# Substitutions in a minibinder against a Desulfobacteraceae DUF3088 domain-containing protein

Target sequence: MGKYTLFMLNPWKEDDKGPFYCPDCGVVEGFFAYSPQIRQKIEIVLVDYPRPRKLVVESLGAENQGCPVLVLDDAAPGFEGTKKSFSTGKTFIDDARLICDYLGAVFDGVKPHP

Starting binder sequence: MSEELRRFIEYVRRMLEDPDDGGNDREELEILLKELKRIYKREKDPEARRALMILMAEAIRMLEQQ

Folding the sequences together gives this model.
């Protein structure tokens, strides 16, 4: 019924350097490489690097713009390490490793080694 | 003070002290000021209200200087 949204960064350039990709987003992409069926259960939204990251701000407030970030479904089970947006009240996980742990547990996927 | 309010206040303080060189500082500052005003209207704890007022005053000052 509810929906999980995962914000991740598009690659970006800095002046005449790059392109770069977000290494923490790569951790989550690695999880999907081993649990590809789970990617289809999540709304993945790619945003550009410069702040304000408007779609992230809309969902989690300006104070929580880090990526990757998983916005939890309203009925999502409790999980150690989740945070709550003061601005919007939505719960989220903003740590790449914890995102993989959570998705692996909730969707019965391939979990990262502890 | 709640952990999420603490994170919000700390984020605003850091942004006001050392704005992101690569970001859109004015646009982000305007968003933060709007959020600060909204939060201040609801907040009842005197210590939190005082902290929010200080941040709002600083944000307004910075917007007037741009």

The target site comprised helical residues Lys54 and Val57 and loop residues Pro50–Pro52, Gly61–Glu63, Gln65, Phe86 and Ser87. All binding verdicts rested on modelled structures, so both were computed rather than measured. Each trial altered the baseline, the best binder so far.

## Trial 1: p.Leu5Phe and p.Leu36Thr

Leu5 (helix 1) and Leu36 (helix 2) had no assignable contacts, since the starting binder could not be reliably placed. The substitutions were predicted to be beneficial and were kept. Phe5 rested against target Phe86, perhaps providing a hydrophobic foothold, while Thr36 made no lasting contact.

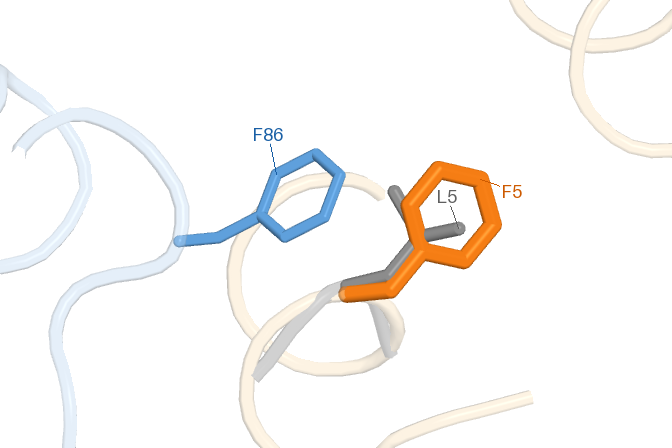
Binder p.Leu5Phe beside target Phe86, with the old side chain gray, the new orange and the target blue. Here and below, any dashes link polar atoms that lie close in one sampled model; the discussion ignores those that don't recur across predictions.

## Trial 2: p.Phe8Tyr and p.Tyr11Phe

In helix 1, Phe8 touched target Glu63 and Phe86; Tyr11 touched target Ala62 and Glu63 and hydrogen-bonded to Gln65. Predicted affinity rose, giving a new baseline. Both rings retained their packing, the Gln65 bond disappeared, and binder Ile39 reached target Ser87. Ring packing apparently mattered more than that bond.

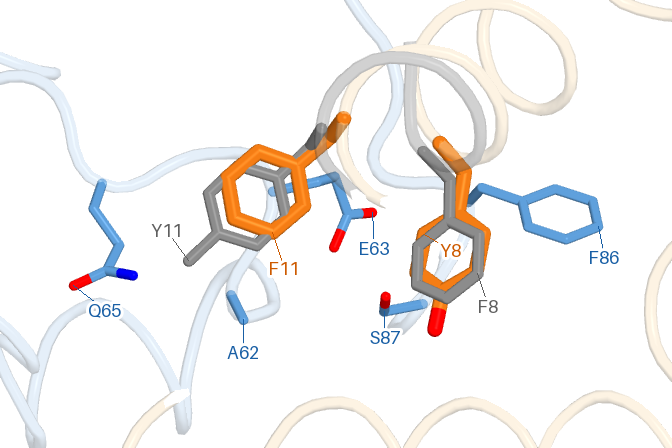
Binder p.Phe8Tyr and p.Tyr11Phe with target Ala62, Glu63, Gln65, Phe86 and Ser87.

## Trial 3: p.Glu35Gly and p.Arg42Lys

In helix 2, Glu35 lay against target Gly61 and Ala62, hydrogen-bonding to the Ala62 backbone and Ser87 despite the like-charged Glu63 nearby. Arg42 bonded to the target backbone at Phe86 and Ser87. The pair was predicted to be deleterious and was dropped. Neither replacement held the target, and binder Arg38 lost its bond to target Ser87, probably loosening this helix.

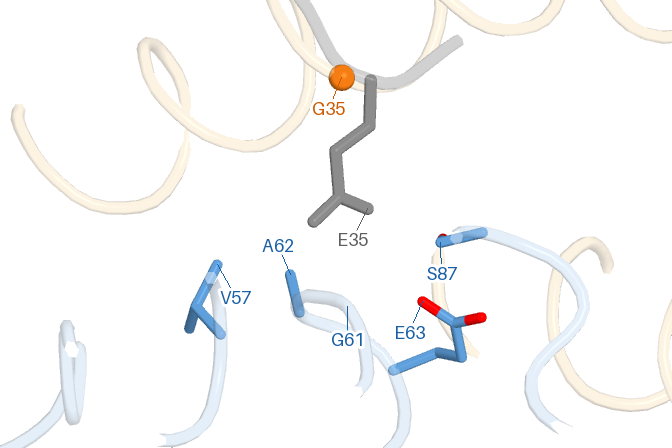
Binder p.Glu35Gly with target Val57, Gly61, Ala62, Glu63 and Ser87.

## Trial 4: p.Ser2Met and p.Arg7Glu

Loop residue Ser2 grazed target Phe86, while Arg7 (helix 1) touched target Lys83 and hydrogen-bonded to the Lys84 backbone. Predicted affinity fell sharply, so the baseline stood. No reliable binding arrangement emerged, leaving the cause unclear.

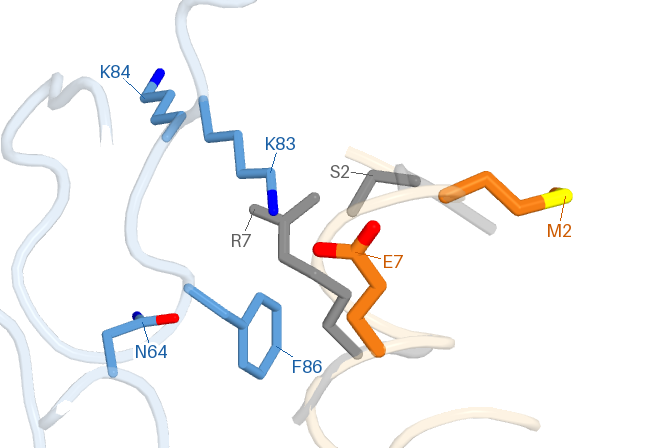
Binder p.Ser2Met and p.Arg7Glu with target Asn64, Lys83, Lys84 and Phe86.

## Trial 5: p.Phe11Tyr and p.Arg38Gly

Phe11 covered target Ala62 and Glu63, and Arg38 (helix 2) hydrogen-bonded to the target's Ser87 backbone. Predicted to be harmful, the substitutions were discarded. Tyr11 added a bond to the target's Ala62 backbone, but Gly38 made no contact and binder Glu28 released target Gln65. Glycine may also have weakened the helix.

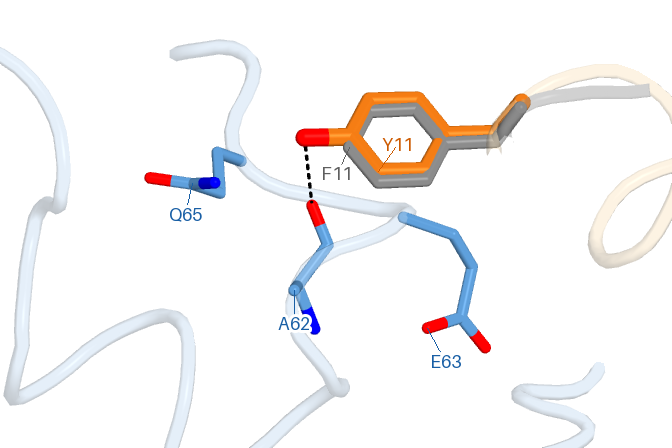
Binder p.Phe11Tyr with target Ala62, Glu63 and Gln65.

## Trial 6: p.Phe5Met and p.Glu28Met

Phe5 adjoined target Phe86, and Glu28 (helix 2) hydrogen-bonded to target Gln65. This pair was predicted to be helpful and was adopted. Met5 preserved the Phe86 contact, and Met28 settled against target Arg51 and Pro52. Binder Asn24 gained a backbone-to-backbone bond with target Arg51, and binder Ile31 met target Val57. These gains plausibly outweighed the contacts that binder Glu4 and Arg7 lost with target Lys83 and Lys84.

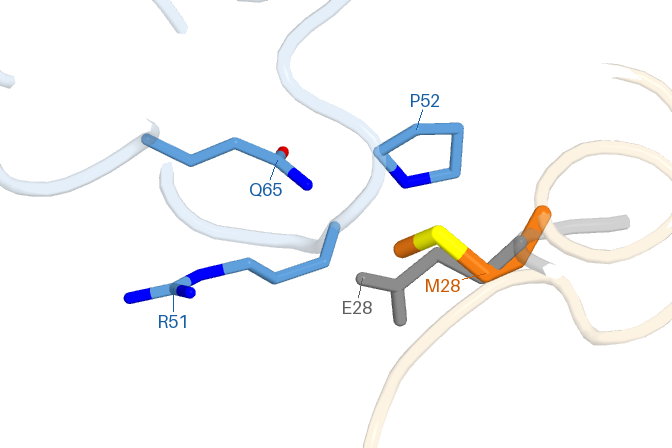
Binder p.Glu28Met with target Arg51, Pro52 and Gln65.

## Trial 7: p.Tyr8Lys and p.Phe11Leu

Tyr8 and Phe11 together spanned target Ala62, Glu63 and Phe86. Replacing them was predicted to be strongly deleterious, and both stayed. The variant could not be placed with confidence, possibly because helix 1 had lost two broad packing surfaces.

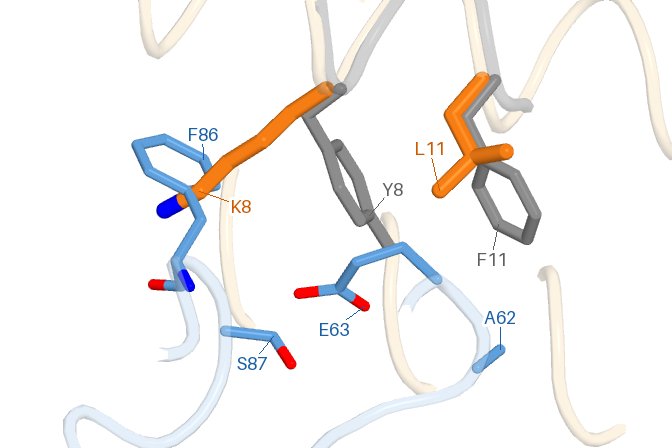
Binder p.Tyr8Lys and p.Phe11Leu, overlaid on the earlier pose, with target Ala62, Glu63, Phe86 and Ser87.

## Trial 8: p.Tyr8Met and p.Glu35Gln

Tyr8 bridged target Glu63 and Phe86; Glu35 held target Gly61 and Ala62, near Glu63. A steep fall in predicted affinity left the baseline unchanged. Gln35 removed the like-charge pairing and added hydrogen bonds to target Glu63 and Ser87. However, Met8 missed target Phe86 and binder Ile31 left target Val57, suggesting that polar gains could not offset lost packing.

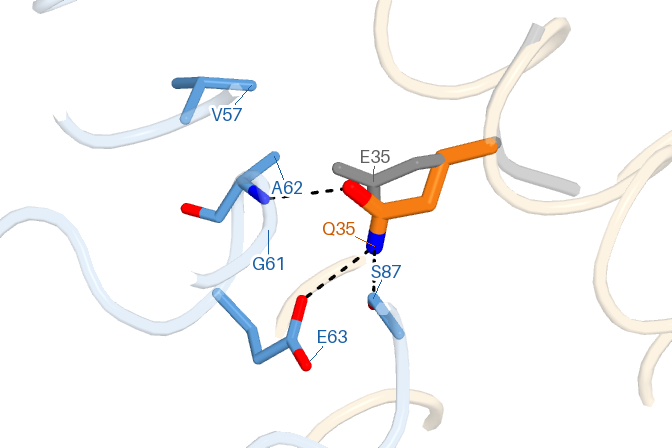
Binder p.Glu35Gln with target Val57, Gly61, Ala62, Glu63 and Ser87.

## Trial 9: p.Glu4Lys and p.Glu35Asn

Glu4 (helix 1) leaned on target Phe86, and Glu35 on target Gly61 and Ala62. The pair was predicted to be very harmful and was rejected. Lys4 still touched Phe86, but Asn35, perhaps too short, only brushed the target. The binder shifted, gaining contacts including a salt bridge from its Asp25 to target Lys54, but losing others at target Arg51 and Pro52.

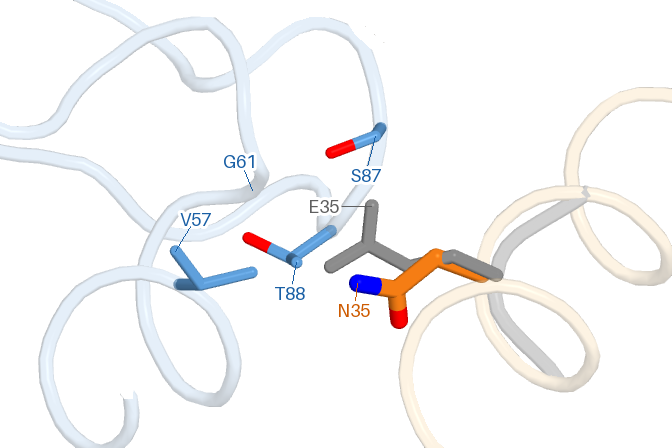
Binder p.Glu35Asn, with the old binder overlaid on the new pose, near target Val57, Gly61, Ser87 and Thr88.

## Trial 10: p.Phe11Leu and p.Asn24Tyr

Phe11 contacted target Ala62 and Glu63, while loop residue Asn24 shared a backbone bond with target Arg51. Predicted affinity fell, and neither substitution was retained. Leu11 kept both partners, hinting that Lys8 had contributed to the lost pose in trial 7. Tyr24 touched target Pro52 instead of bonding to Arg51, and may have displaced binder Glu27 and Ile31 from that proline.

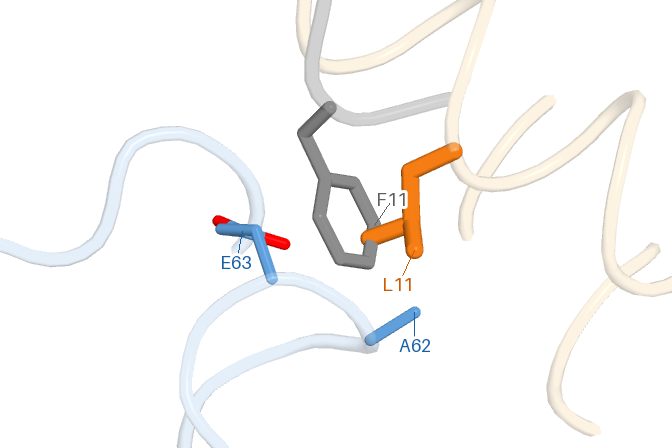
Binder p.Phe11Leu with target Ala62 and Glu63.

## Trial 11: p.Met28Trp and p.Glu35Ser

Met28 lay against target Arg51 and Pro52, and Glu35 against target Gly61 and Ala62. The substitutions were predicted to be highly deleterious and were abandoned. Trp28 kept its partners, but Ser35 merely skimmed target Ser87, and the Asn24 and Ile31 contacts gained in trial 6 vanished. Tryptophan's bulk or serine's short reach could have been responsible.

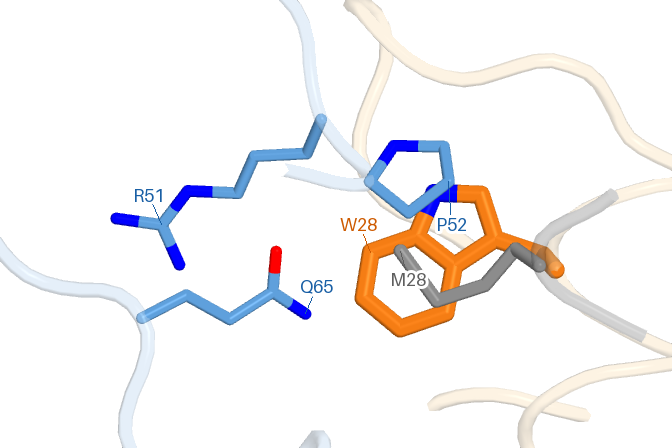
Binder p.Met28Trp with target Arg51, Pro52 and Gln65.

## Trial 12: p.Asp25Asn and p.Ile39His

In helix 2, Asp25 had no persistent partner, whereas Ile39 touched target Phe86 and Ser87. Predicted affinity rose, and both substitutions were carried forward. His39 kept that packing and hydrogen-bonded to Ser87, probably suiting this partly polar patch. Asn25 bonded to the target's Arg51 backbone, while binder Asn24 and Arg42 lost their bonds to target Arg51 and Phe86, respectively.

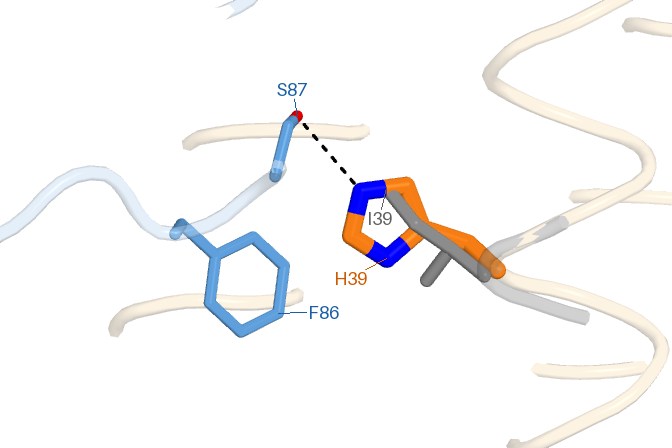
Binder p.Ile39His with target Phe86 and Ser87.

## Trial 13: p.Met15Glu and p.Ile60Arg

Neither Met15 (helix 1) nor Ile60 (helix 3) consistently touched the target. The pair was predicted to be beneficial and entered the baseline. Neither replacement engaged the target, although the bond to target Arg51 passed from binder Asn25 back to Asn24. The contacts did not explain the gain.

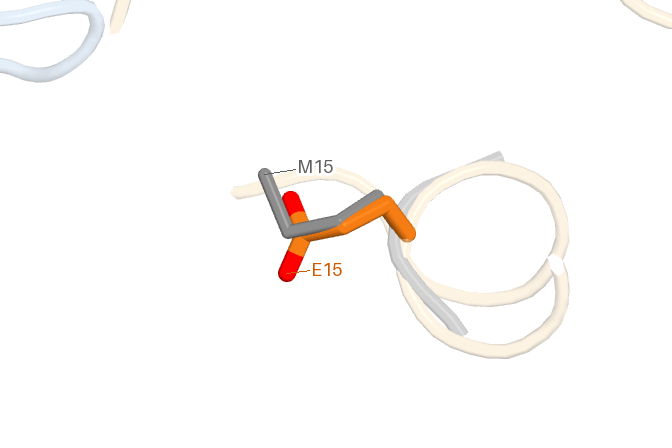
Binder p.Met15Glu, with no target residue near enough to draw.

## Trial 14: p.Glu10Ala and p.Lys34Ala

Glu10 (helix 1) and Lys34 (helix 2) lacked stable target contacts. Their replacement was predicted to be roughly neutral and was not adopted. The alanines likewise stayed clear, which probably explained the tolerance, although binder Glu35 gained contact with target Ser87.

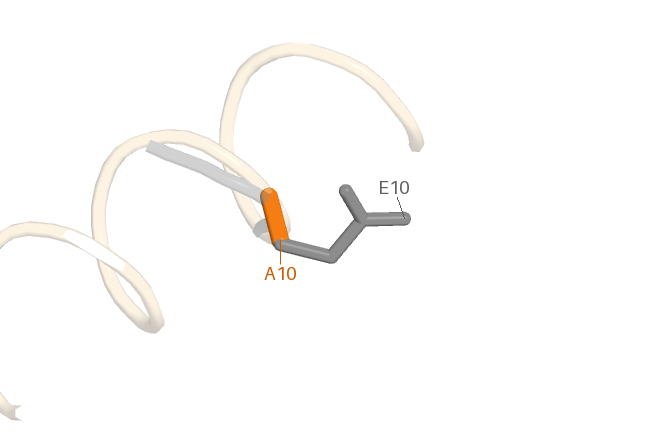
Binder p.Glu10Ala, with no target residue within drawing range.

## Trial 15: p.Phe11Ala and p.Glu27Gln

Phe11 covered target Ala62 and Glu63; Glu27 (helix 2) touched target Pro52 and formed a salt bridge with Lys54. Predicted affinity fell markedly, and the baseline remained. Ala11 reached only Glu63, uncharged Gln27 lost the bridge, and binder Ile31 left target Val57. A new salt bridge from binder Glu15 to target Arg51 apparently could not compensate.

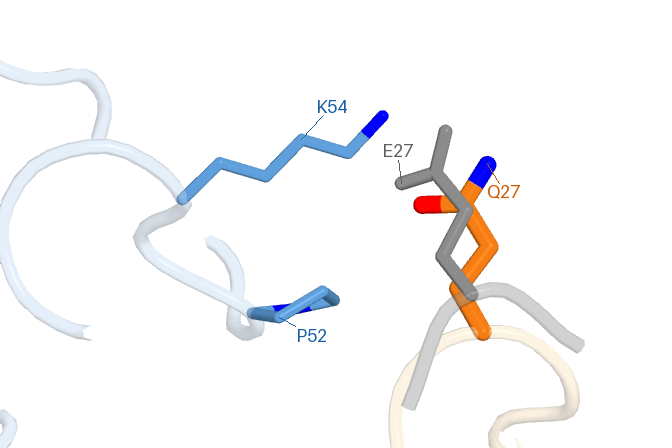
Binder p.Glu27Gln with target Pro52 and Lys54.

## Trial 16: p.Glu27Phe and p.His39Trp

Glu27 engaged target Pro52 and Lys54, and His39 engaged target Phe86 and Ser87. Predicted to be severely harmful, the pair was set aside. No dependable pose remained, perhaps because the larger rings crowded the interface while removing polar interactions.

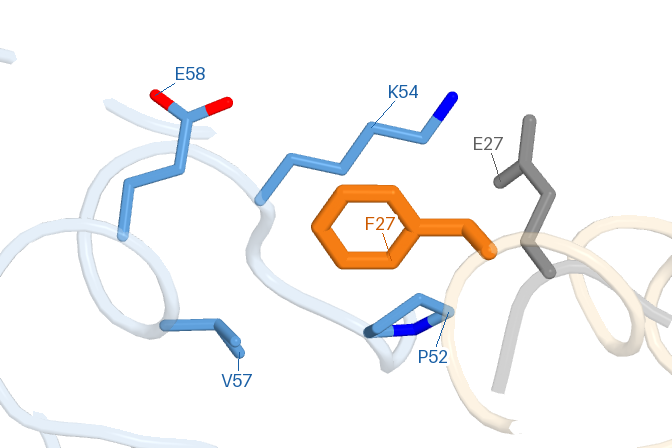
Binder p.Glu27Phe with target Pro52, Lys54, Val57 and Glu58.

## The resulting design

Trial 13 gave the best design, with a confidently modelled interface and far better predicted binding than the start.

Final binder sequence: MSEEMRRYIEFVRRELEDPDDGGNNREMLEILLKETKRHYKREKDPEARRALMILMAEARRMLEQQ

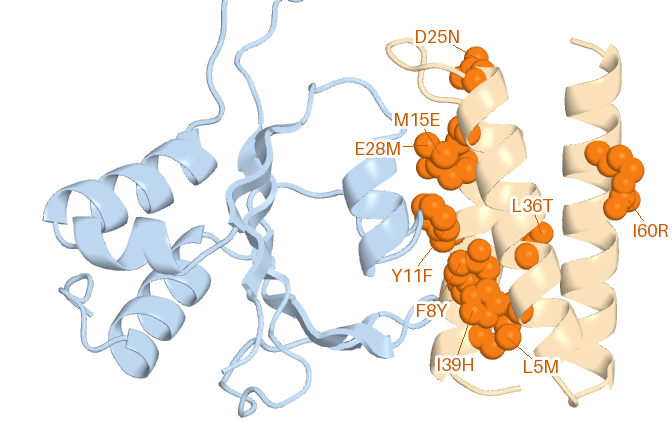
The final complex, with the target pale blue, the binder pale orange and side chains differing from the start as orange spheres.

## What the target wants from a binder

The predictions favored a two-helix interface, although paired substitutions left individual contributions uncertain. In binder helix 1, they favored aromatic Tyr8 and Phe11 across target Ala62, Glu63 and Phe86, with Glu4 and Met5 also against Phe86.

In binder helix 2, they favored acidic Glu27 opposite target Lys54, hydrophobic Met28 and Ile31 over the target's Arg51, Pro52 and Val57 patch, and hydrogen-bonding His39 beside target Phe86 and Ser87. Binder Asn24 supplied a backbone bond to target Arg51. Binder Glu35 suited target Gly61 and Ala62 despite the nearby negative charge, as every variant replacing it fared worse.

The predictions disfavored variants that removed the rings at binder positions 8 or 11, neutralized 27, shortened 35, or put bulky aromatics at 24, 27, 28 or 39.